Antibody variants against the antitoxin HigA

The target is HigA, the antidote protein of a bacterial addiction module. The site is a mostly helical surface with a few loop residues, and the binder is an antibody Fv. All structures and binding outcomes here come from computation, not from measurement.

Target sequence: MKKIPNVHPGEILYEEFLLPMNITAYRLAKETKLNPTRISEIIHGKRGISADTALRFSKFFGNSVEFWMGIQDEYEIREERERISSELKEIKNYKELINA

Starting design: VH: QVQLVQSGAEVKKPGSSVKVSCKASGGTSSNYAVNWVRQAPGQGLEWMGGIVTNTGVANYAQKFQGRVTITADKSTSTAYMELSSLRSEDTAVYYCARESRDEYYFNTNMGVWGQGTTVTVSS VL: QSVLTQPPSASGTPGQRVTISCSGSSSEDILVFVNWYQQLPGTAPKLLIYDADYRPSGVPDRFSGSKSGTSASLAISGLQSEDEADYYCAAEGDDDELLVFGGGIKLTVL

Co-folded model of the target and the binder:
């Protein structure tokens, strides 16, 4: 069965913001006063979006900080769910313990 | 895999215009930039401009501002570059290029190139 | 106006490691996004390295990129005769010009 890919926040940043607005990663780094290496790592999926970065993006793009934090959280949850899926199946819900 | 196929070679007179096409096939995304790069005989690569195909937003190198027009037809997956007021110095191979659809590519990397279109300007 | 400077030529023998340089004139930060292109005679350029040190799939790992200060480098290990080509760096230019190429360097394999 074909699996839906987990979209890194860096891909959302590039595809939904930078490309349509015709803003380069270098320009984004300058305008947000972030190190260009950090922007490169985010776009390439090597670095997540911290609260500091989310605040700067929120100010620059005009959207909420919660947008950036939310897509980062969703990405991390999906990655971990896949990685530990076997272990999660072994963990019993509290109600299973008290109904036994 | 994405392929770019350009229109054929052209011979033009000074003062005229040329319009080169670049048709994309074999891709799944319409959200990318197409860039135009030329190379005169024995010379290096020179960026002319580009266009974001989804929005139609174009940018031009300062050298070509006022003479070059870059457009895109999203319905046919085809980009166009038109260069006006041609001179002998415009004799070159003209390439279109776009980002490769590999994970996390950025619009300044040109991973897919057309075959090139030779434009010769002579009287 | 930002300029990317490359030496005009370089040479090596099969099996050697060669390093090709590209120098920026305005800001070392711009080279975080430098791209490297190979052009074989009579063919379109081919992307070798993007954003300083990322290698597209299909490019052999004997090609690598790096940057330090206002300079970027392309390294080719295990040099092969097929590596004889022109090599260009490219990055963002001044005044919001999206792309500027270096002058190119001809690599000869002896």
């Amino acid at each position: 069965m074909k699996k839906i890919p987990n979209v890194h926040p860096g891909e959302i940043l590039y595809e939904e913001f930078l490309l349509p607005m015709n803003i380069t990663a270098y320009r984004l780094a300058k305008e947000t006063k972030l190190n260009p290496t950090r922007i490169s790592e985010i776009i390439h999926g090597k670095r997540g979006i911290s609260a500091d970065t989310a605040l700067r993006f929120s100010k620059f793009f005009g959207n909420s900080v919660e947008f950036w934090m939310g897509i980062q959280d969703e990405y991390e949850i999906r990655e971990e769910r896949e990685r530990i899926s076997s272990e999660l199946k072994e963990i019993k819900n509290y109600k299973e313990l008290i109904n036994a | 895999q994405v392929q770019l196929v350009q229109s054929g070679a052209e011979v033009k007179k000074p003062g005229s215009s040329v319009k080169v096409s670049c048709k994309a096939s074999g891709g799944t995304s319409s959200n990318y930039a197409v860039n135009w790069v030329r190379q005169a005989p024995g010379q290096g690569l020179e960026w002319m401009g580009g266009i974001v195909t989804n929005t139609g937003v174009a940018n031009y190198a300062q050298k070509f501002q006022g003479r070059v027009t870059i457009t895109a037809d999203k319905s046919t997956s085809t980009a166009y570059m038109e260069l006006s007021s041609l001179r002998s110095e415009d004799t070159a191979v003209y390439y279109c290029a776009r980002e490769s659809r590999d994970e996390y590519y950025f619009n300044t990397n040109m991973g897919v190139w057309g075959q090139g279109t030779t434009v010769t300007v002579s009287s | 106006q930002s300029v990317l400077t490359q030496p005009p030529s370089a040479s090596g023998t099969p099996g050697q490691r060669v390093t090709i340089s590209c120098s920026g004139s305005s800001s070392e930060d711009i080279l975080v996004f430098v791209n490297w292109y190979q052009q074989l005679p009579g063919t379109a350029p081919k992307l070798l390295i993007y954003d300083a040190d990322y290698r597209p799939s299909g490019v052999p790992d004997r090609f690598s990129g790096s940057k330090s200060g206002t300079s970027a480098s392309l390294a080719i290990s295990g040099l092969q005769s097929e590596d004889e080509a022109d090599y260009y760096c490219a990055a963002e230019g001044d005044d919001d010009e999206l792309l500027v190429f270096g002058g190119g360097i001809k690599l000869t394999v002896l």

Numbering is sequential along each chain. H: and L: mark the antibody's heavy and light chains, and unprefixed residues belong to HigA. The starting design, initially the current lead, places its heavy chain mainly over Y14, E15, L19, P20 and N22, and its light chain around Y26, P36 and H44.

Trial 1 makes L:Y50→M/L:D96→E. The framework tyrosine rests against H44, and the CDR-L3 aspartate grazes R27. Predicted binding is about the same, so the current lead stays. Neither replacement holds a steady contact, and L:Y54 leaves H44, but new hydrogen bonds to the P20 and Y26 backbones may compensate.

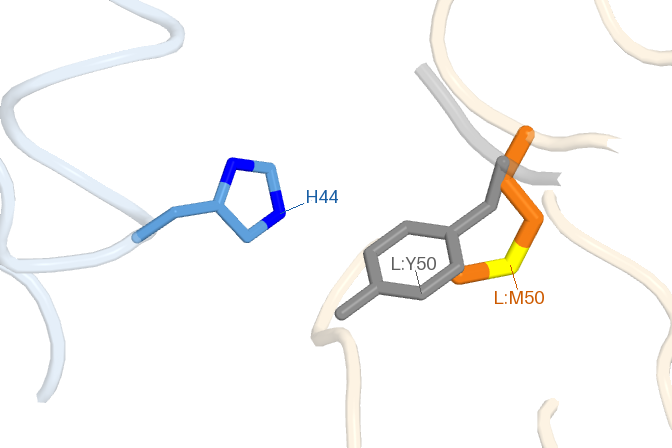
L:Y50→M beside H44, with the old side chain gray, the new one orange and the target blue. Here and below, any dashes link polar atoms that lie close in one sampled model; the text goes by what most predictions agree on, which may be fewer bonds.

Trial 2 tests H:Y104→K/H:N107→R in CDR-H3, where the tyrosine has no consistent partner and the asparagine's backbone hydrogen-bonds to Y14. Predicted affinity is essentially unchanged, and neither edit is kept. The lysine stays free, while the arginine lies against Y14 and bonds to H44, apparently an even exchange.

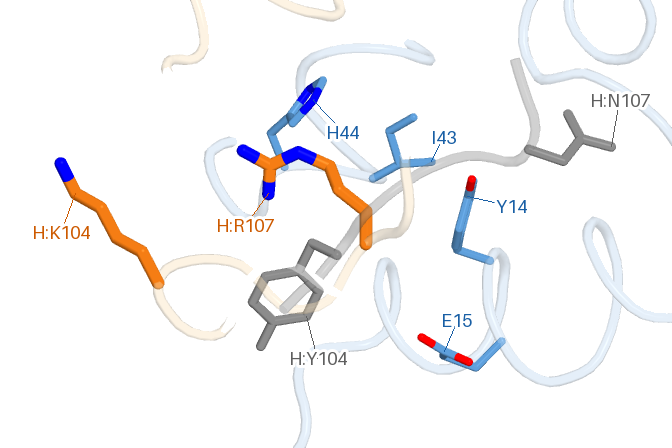
H:Y104→K/H:N107→R with Y14, E15, I43 and H44.

Trial 3 combines H:E99→Q/H:N107→R. Both original residues hydrogen-bond to Y14, and the CDR-H3 glutamate also presses against that ring, near the like-charged E15. The variant is expected to be a weaker binder. Both bonds survive and the arginine adds one to N22, but H:Q99 no longer packs against Y14. The contacts do not clearly explain the decline.

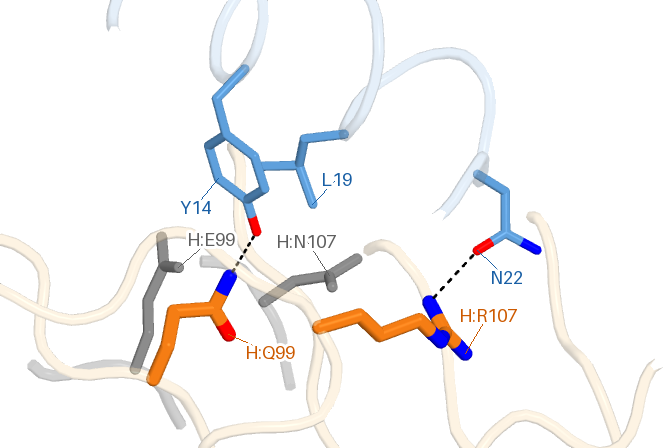
H:E99→Q/H:N107→R with Y14, L19 and N22.

Trial 4, H:Y104→F/L:Y54→M, changes the unengaged CDR-H3 tyrosine and a CDR-L2 tyrosine that lies against H44. Predicted binding is weaker. The phenylalanine only brushes E11, and the methionine meets K46 instead of H44. Losing an aromatic partner for the histidine is a plausible cause.

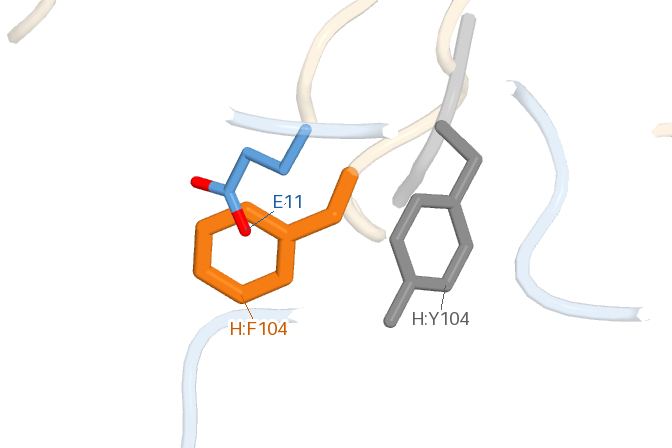
H:Y104→F near E11.

Trial 5 makes H:N59→Y/H:E99→F, replacing a CDR-H2 hydrogen-bond partner of N22 and the glutamate bonded to Y14. Predicted affinity is about level, and the current lead stands. The tyrosine skims N22, the phenylalanine finds no lasting contact, and some heavy-chain packing at L19, N22 and I43 disappears. Why these losses cost so little is unclear.

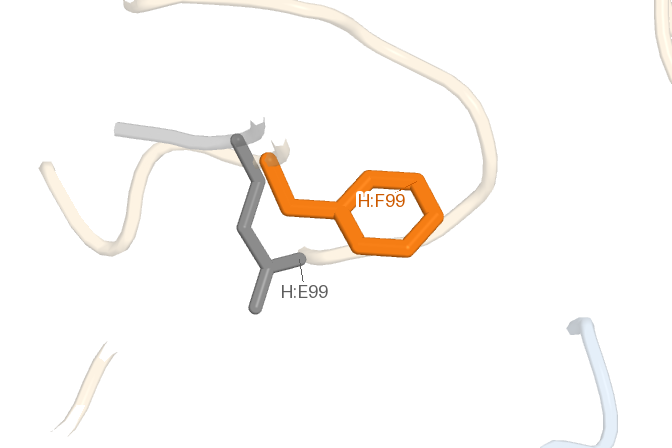
Close-up of H:E99→F.

Trial 6 introduces L:V32→A/L:Y54→F. The CDR-L1 valine sits against P36, and the tyrosine against H44. Predicted binding is far weaker. The complex cannot be modelled reliably, so the new contacts are unknown. Alanine may be too short to cover the proline, or the tyrosine's hydroxyl may matter.

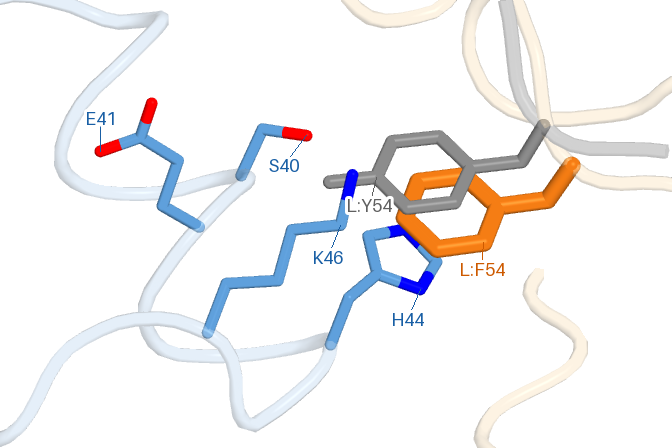
L:Y54→F with S40, E41, H44 and K46.

Trial 7 pairs H:Y104→F/L:L98→V. The tyrosine lacks a steady contact, and the CDR-L3 leucine just reaches N22 and T24. The pair is predicted to strengthen binding, and this variant becomes the current lead. Neither new side chain does much directly, but CDR-H2 gains hydrogen bonds from H:T55 to P20 and from H:V57 and H:N59 to N22. The benefit may come from how the Fv settles on the site.

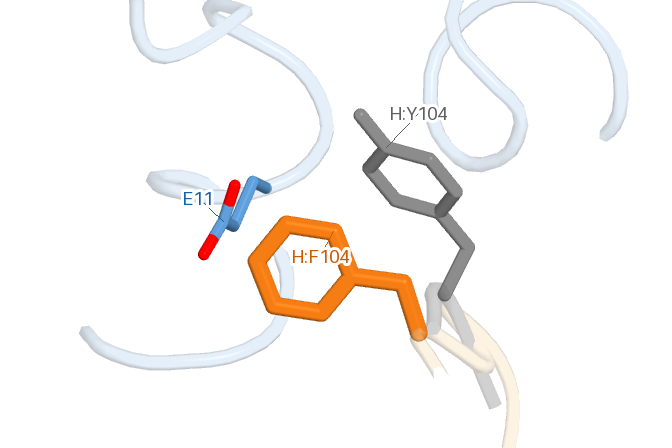
H:Y104→F with E11.

Trial 8 makes H:R101→S/L:F33→S. The CDR-H3 arginine forms a salt bridge with E15, and the CDR-L1 phenylalanine nestles among A25, Y26, P36, I39 and S40. Predicted affinity is much lower. No dependable binding arrangement emerges, probably because serine supplies neither the charge nor the broad nonpolar surface, though the two losses cannot be separated.

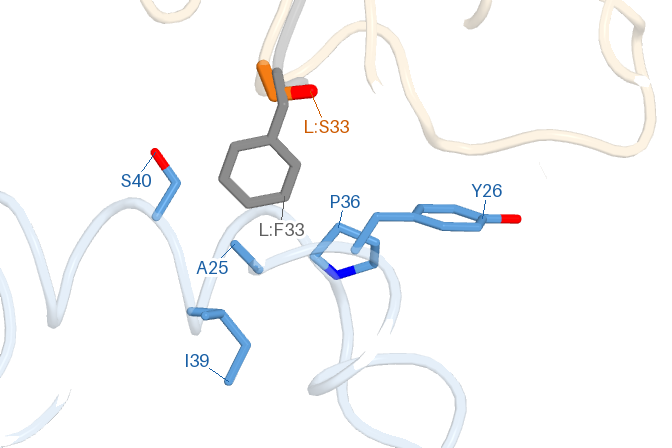
L:F33→S with A25, Y26, P36, I39 and S40.

Trial 9 tests H:T55→V/L:Y54→N. The threonine bonds to the P20 backbone, while the tyrosine now touches H44 and bonds to K46. The variant is expected to be a much weaker binder. Valine still touches P20 but has no hydroxyl for the bond, and asparagine keeps the K46 bond but loses the ring's packing. Heavy-chain bonds to E15 and N22 also vanish, so several losses likely add up.

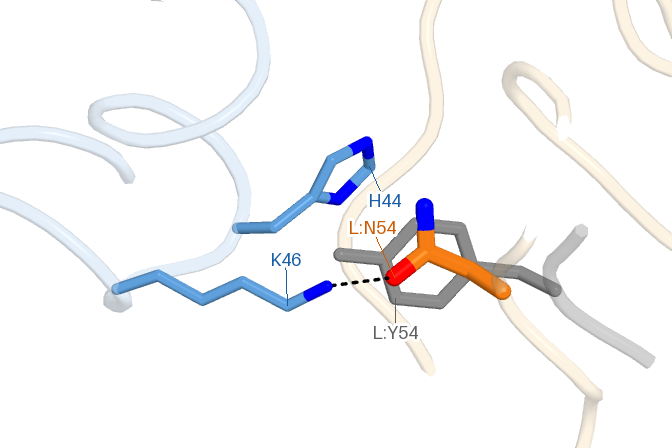
L:Y54→N with H44 and K46.

Trial 10 applies H:F104→Y/H:N107→R. In the current lead, the phenylalanine is unengaged and the asparagine only grazes Y14 and H44. These edits are predicted to weaken binding. The tyrosine brushes E11 and the arginine leans on Y14, but two CDR-H2 bonds to N22 are lost, which may outweigh those contacts.

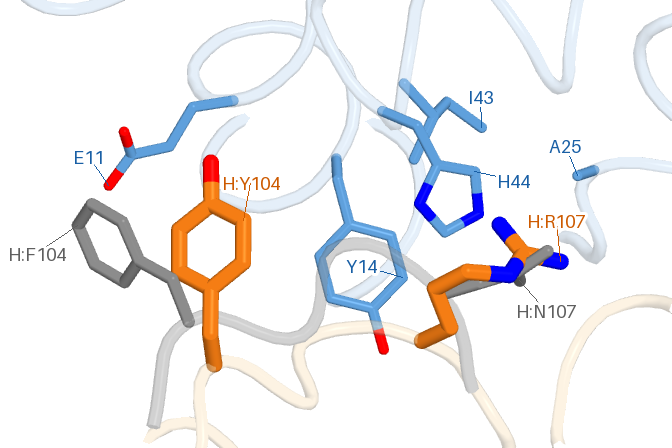
H:F104→Y/H:N107→R with E11, Y14, A25, I43 and H44.

Trial 11, L:Y50→N/L:V98→K, replaces a ring against H44 and a valine lightly touching T24. Predicted affinity is lower. The asparagine scarcely reaches H44, the lysine finds no stable partner, and the same two N22 bonds disappear. Thinner cover of H44 and a looser CDR-H2 could both contribute.

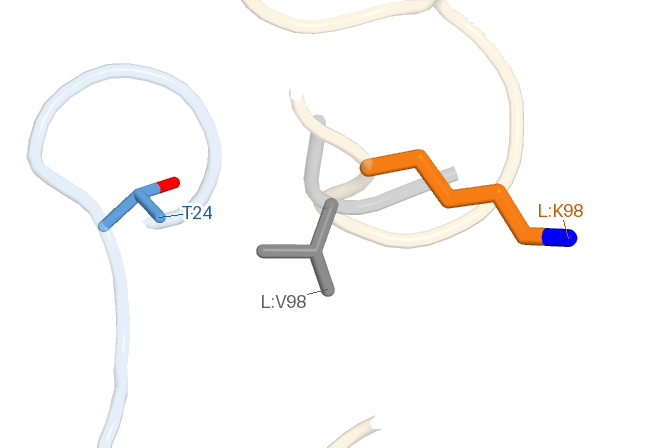
L:V98→K near T24.

Trial 12 makes H:F106→N/H:N107→H in CDR-H3. The phenylalanine lies against E11 and I43, and the asparagine has only glancing contacts with Y14 and H44. Predicted binding is stronger, and both edits enter the current lead. H:N106 lightly touches Y14, T24 and A25, while the histidine fits among Y14, L19, N22, I23 and T24, bonding to N22 and, through its backbone, Y14. This fit seems to outweigh the loss of H:N31's bonds to E15.

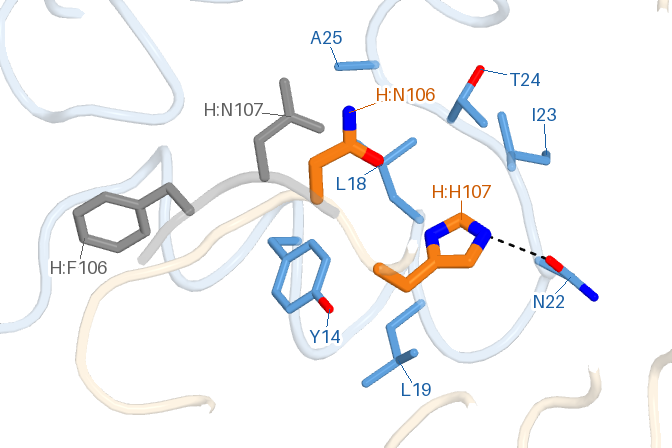
H:F106→N/H:N107→H with Y14, L19, N22, I23, T24 and A25.

Trial 13 tests H:E99→Q/H:H107→N, changing the glutamate bonded to Y14 and that closely fitted histidine. Predicted affinity is higher, making this the current lead. Glutamine keeps the Y14 bond, asparagine bonds to Y14, N22 and the L19 backbone, and H:F104 now covers Y14, E15 and L19, although H:N59 loses its bonds to N22. Removing a negative charge near E15 may help, but glutamine also featured in the predicted decline of trial 3, so the surrounding loop probably matters.

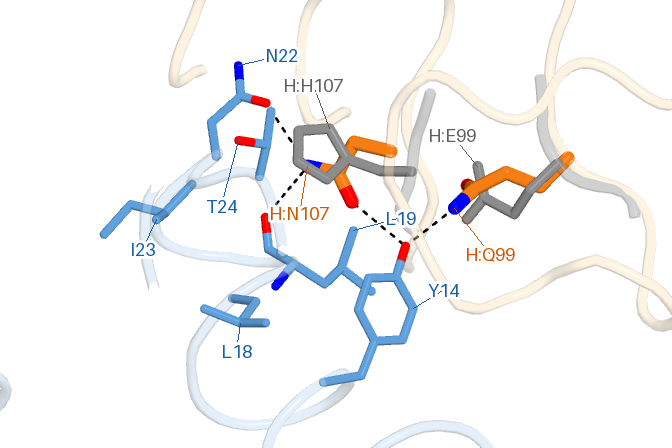
H:E99→Q/H:H107→N with Y14, L19, N22 and T24.

Trial 14 introduces H:N106→D/H:N107→Y. The first asparagine now bonds to the A25 backbone, and the second to Y14, L19 and N22. The pair is predicted to weaken binding sharply. Aspartate loses the A25 bond, perhaps because it lacks an amide donor. Tyrosine engages N22, I23 and T24 but leaves Y14 and L19, and H:F104 comes away from E15 and L19, suggesting a displaced loop.

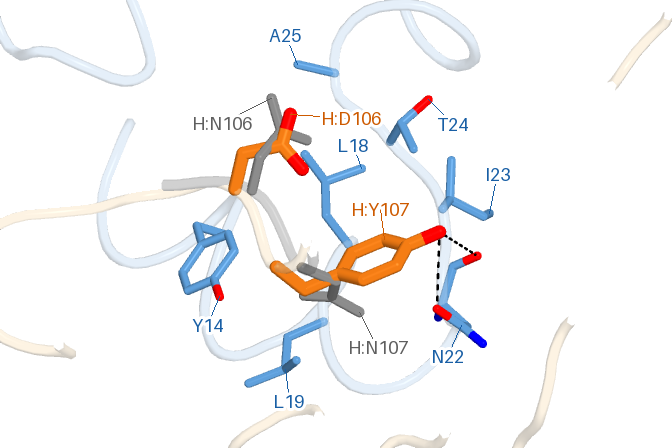
H:N106→D/H:N107→Y with Y14, L19, N22, I23, T24 and A25.

Trial 15 makes H:N106→D/H:N107→R at the same two hydrogen-bonding asparagines. Predicted binding is far weaker. The A25 bond is again absent, arginine holds only N22, and H:F104 withdraws from Y14 and E15. The shared aspartate is a suspect, but both trials also put a larger residue beside it.

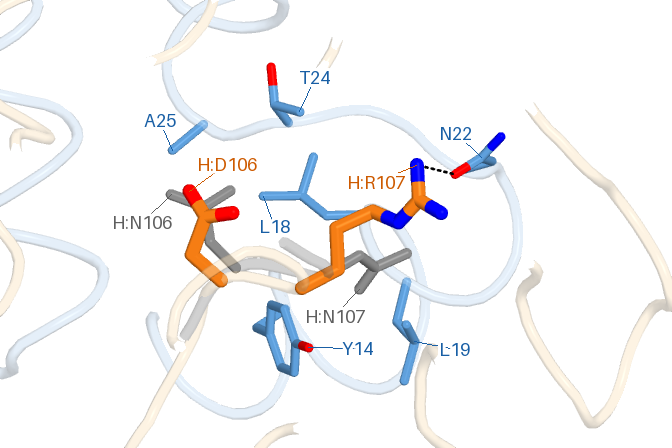
H:N106→D/H:N107→R with Y14, L19, N22, T24 and A25.

The best variant is that of trial 13, which is expected to be a much stronger binder than the starting design and has a confidently modelled interface. It carries H:E99→Q/H:Y104→F/H:F106→N/L:L98→V, with H:N107 restored.

Final design: VH: QVQLVQSGAEVKKPGSSVKVSCKASGGTSSNYAVNWVRQAPGQGLEWMGGIVTNTGVANYAQKFQGRVTITADKSTSTAYMELSSLRSEDTAVYYCARQSRDEFYNNTNMGVWGQGTTVTVSS VL: QSVLTQPPSASGTPGQRVTISCSGSSSEDILVFVNWYQQLPGTAPKLLIYDADYRPSGVPDRFSGSKSGTSASLAISGLQSEDEADYYCAAEGDDDEVLVFGGGIKLTVL

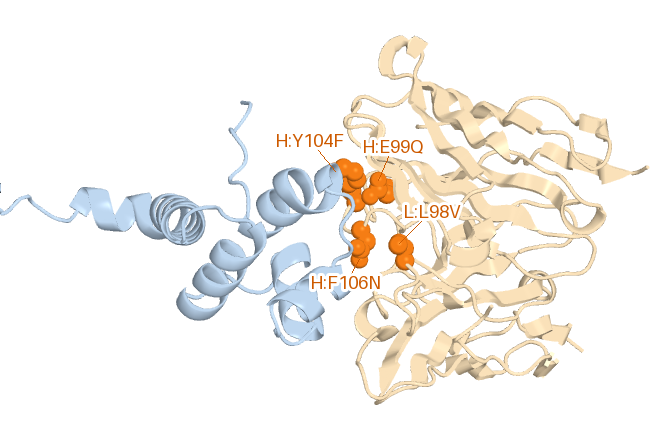
The final complex, with HigA pale blue, the antibody pale orange and side chains that differ from the start as orange spheres.

The predictions favor neutral amides in CDR-H3, with H:Q99, H:N106 and H:N107 together hydrogen-bonding to Y14, N22 and the backbones of L19 and A25. Around them, the preferred design has an aromatic H:F104 over Y14 and L19, a positive H:R101 opposite E15 and a hydroxyl at H:T55 for the P20 backbone. Its light chain offers nonpolar L:V32 and L:F33 to the Y26 and P36 patch, and surrounds H44 with L:Y50, L:Y54 and the hydrogen-bonding L:D51. Because the edits come in pairs, individual contributions remain inferences. The predictions argue against shrinking the salt-bridging and nonpolar anchors, replacing L:Y54, or combining an acid in place of H:N106 with a bulky residue in place of H:N107.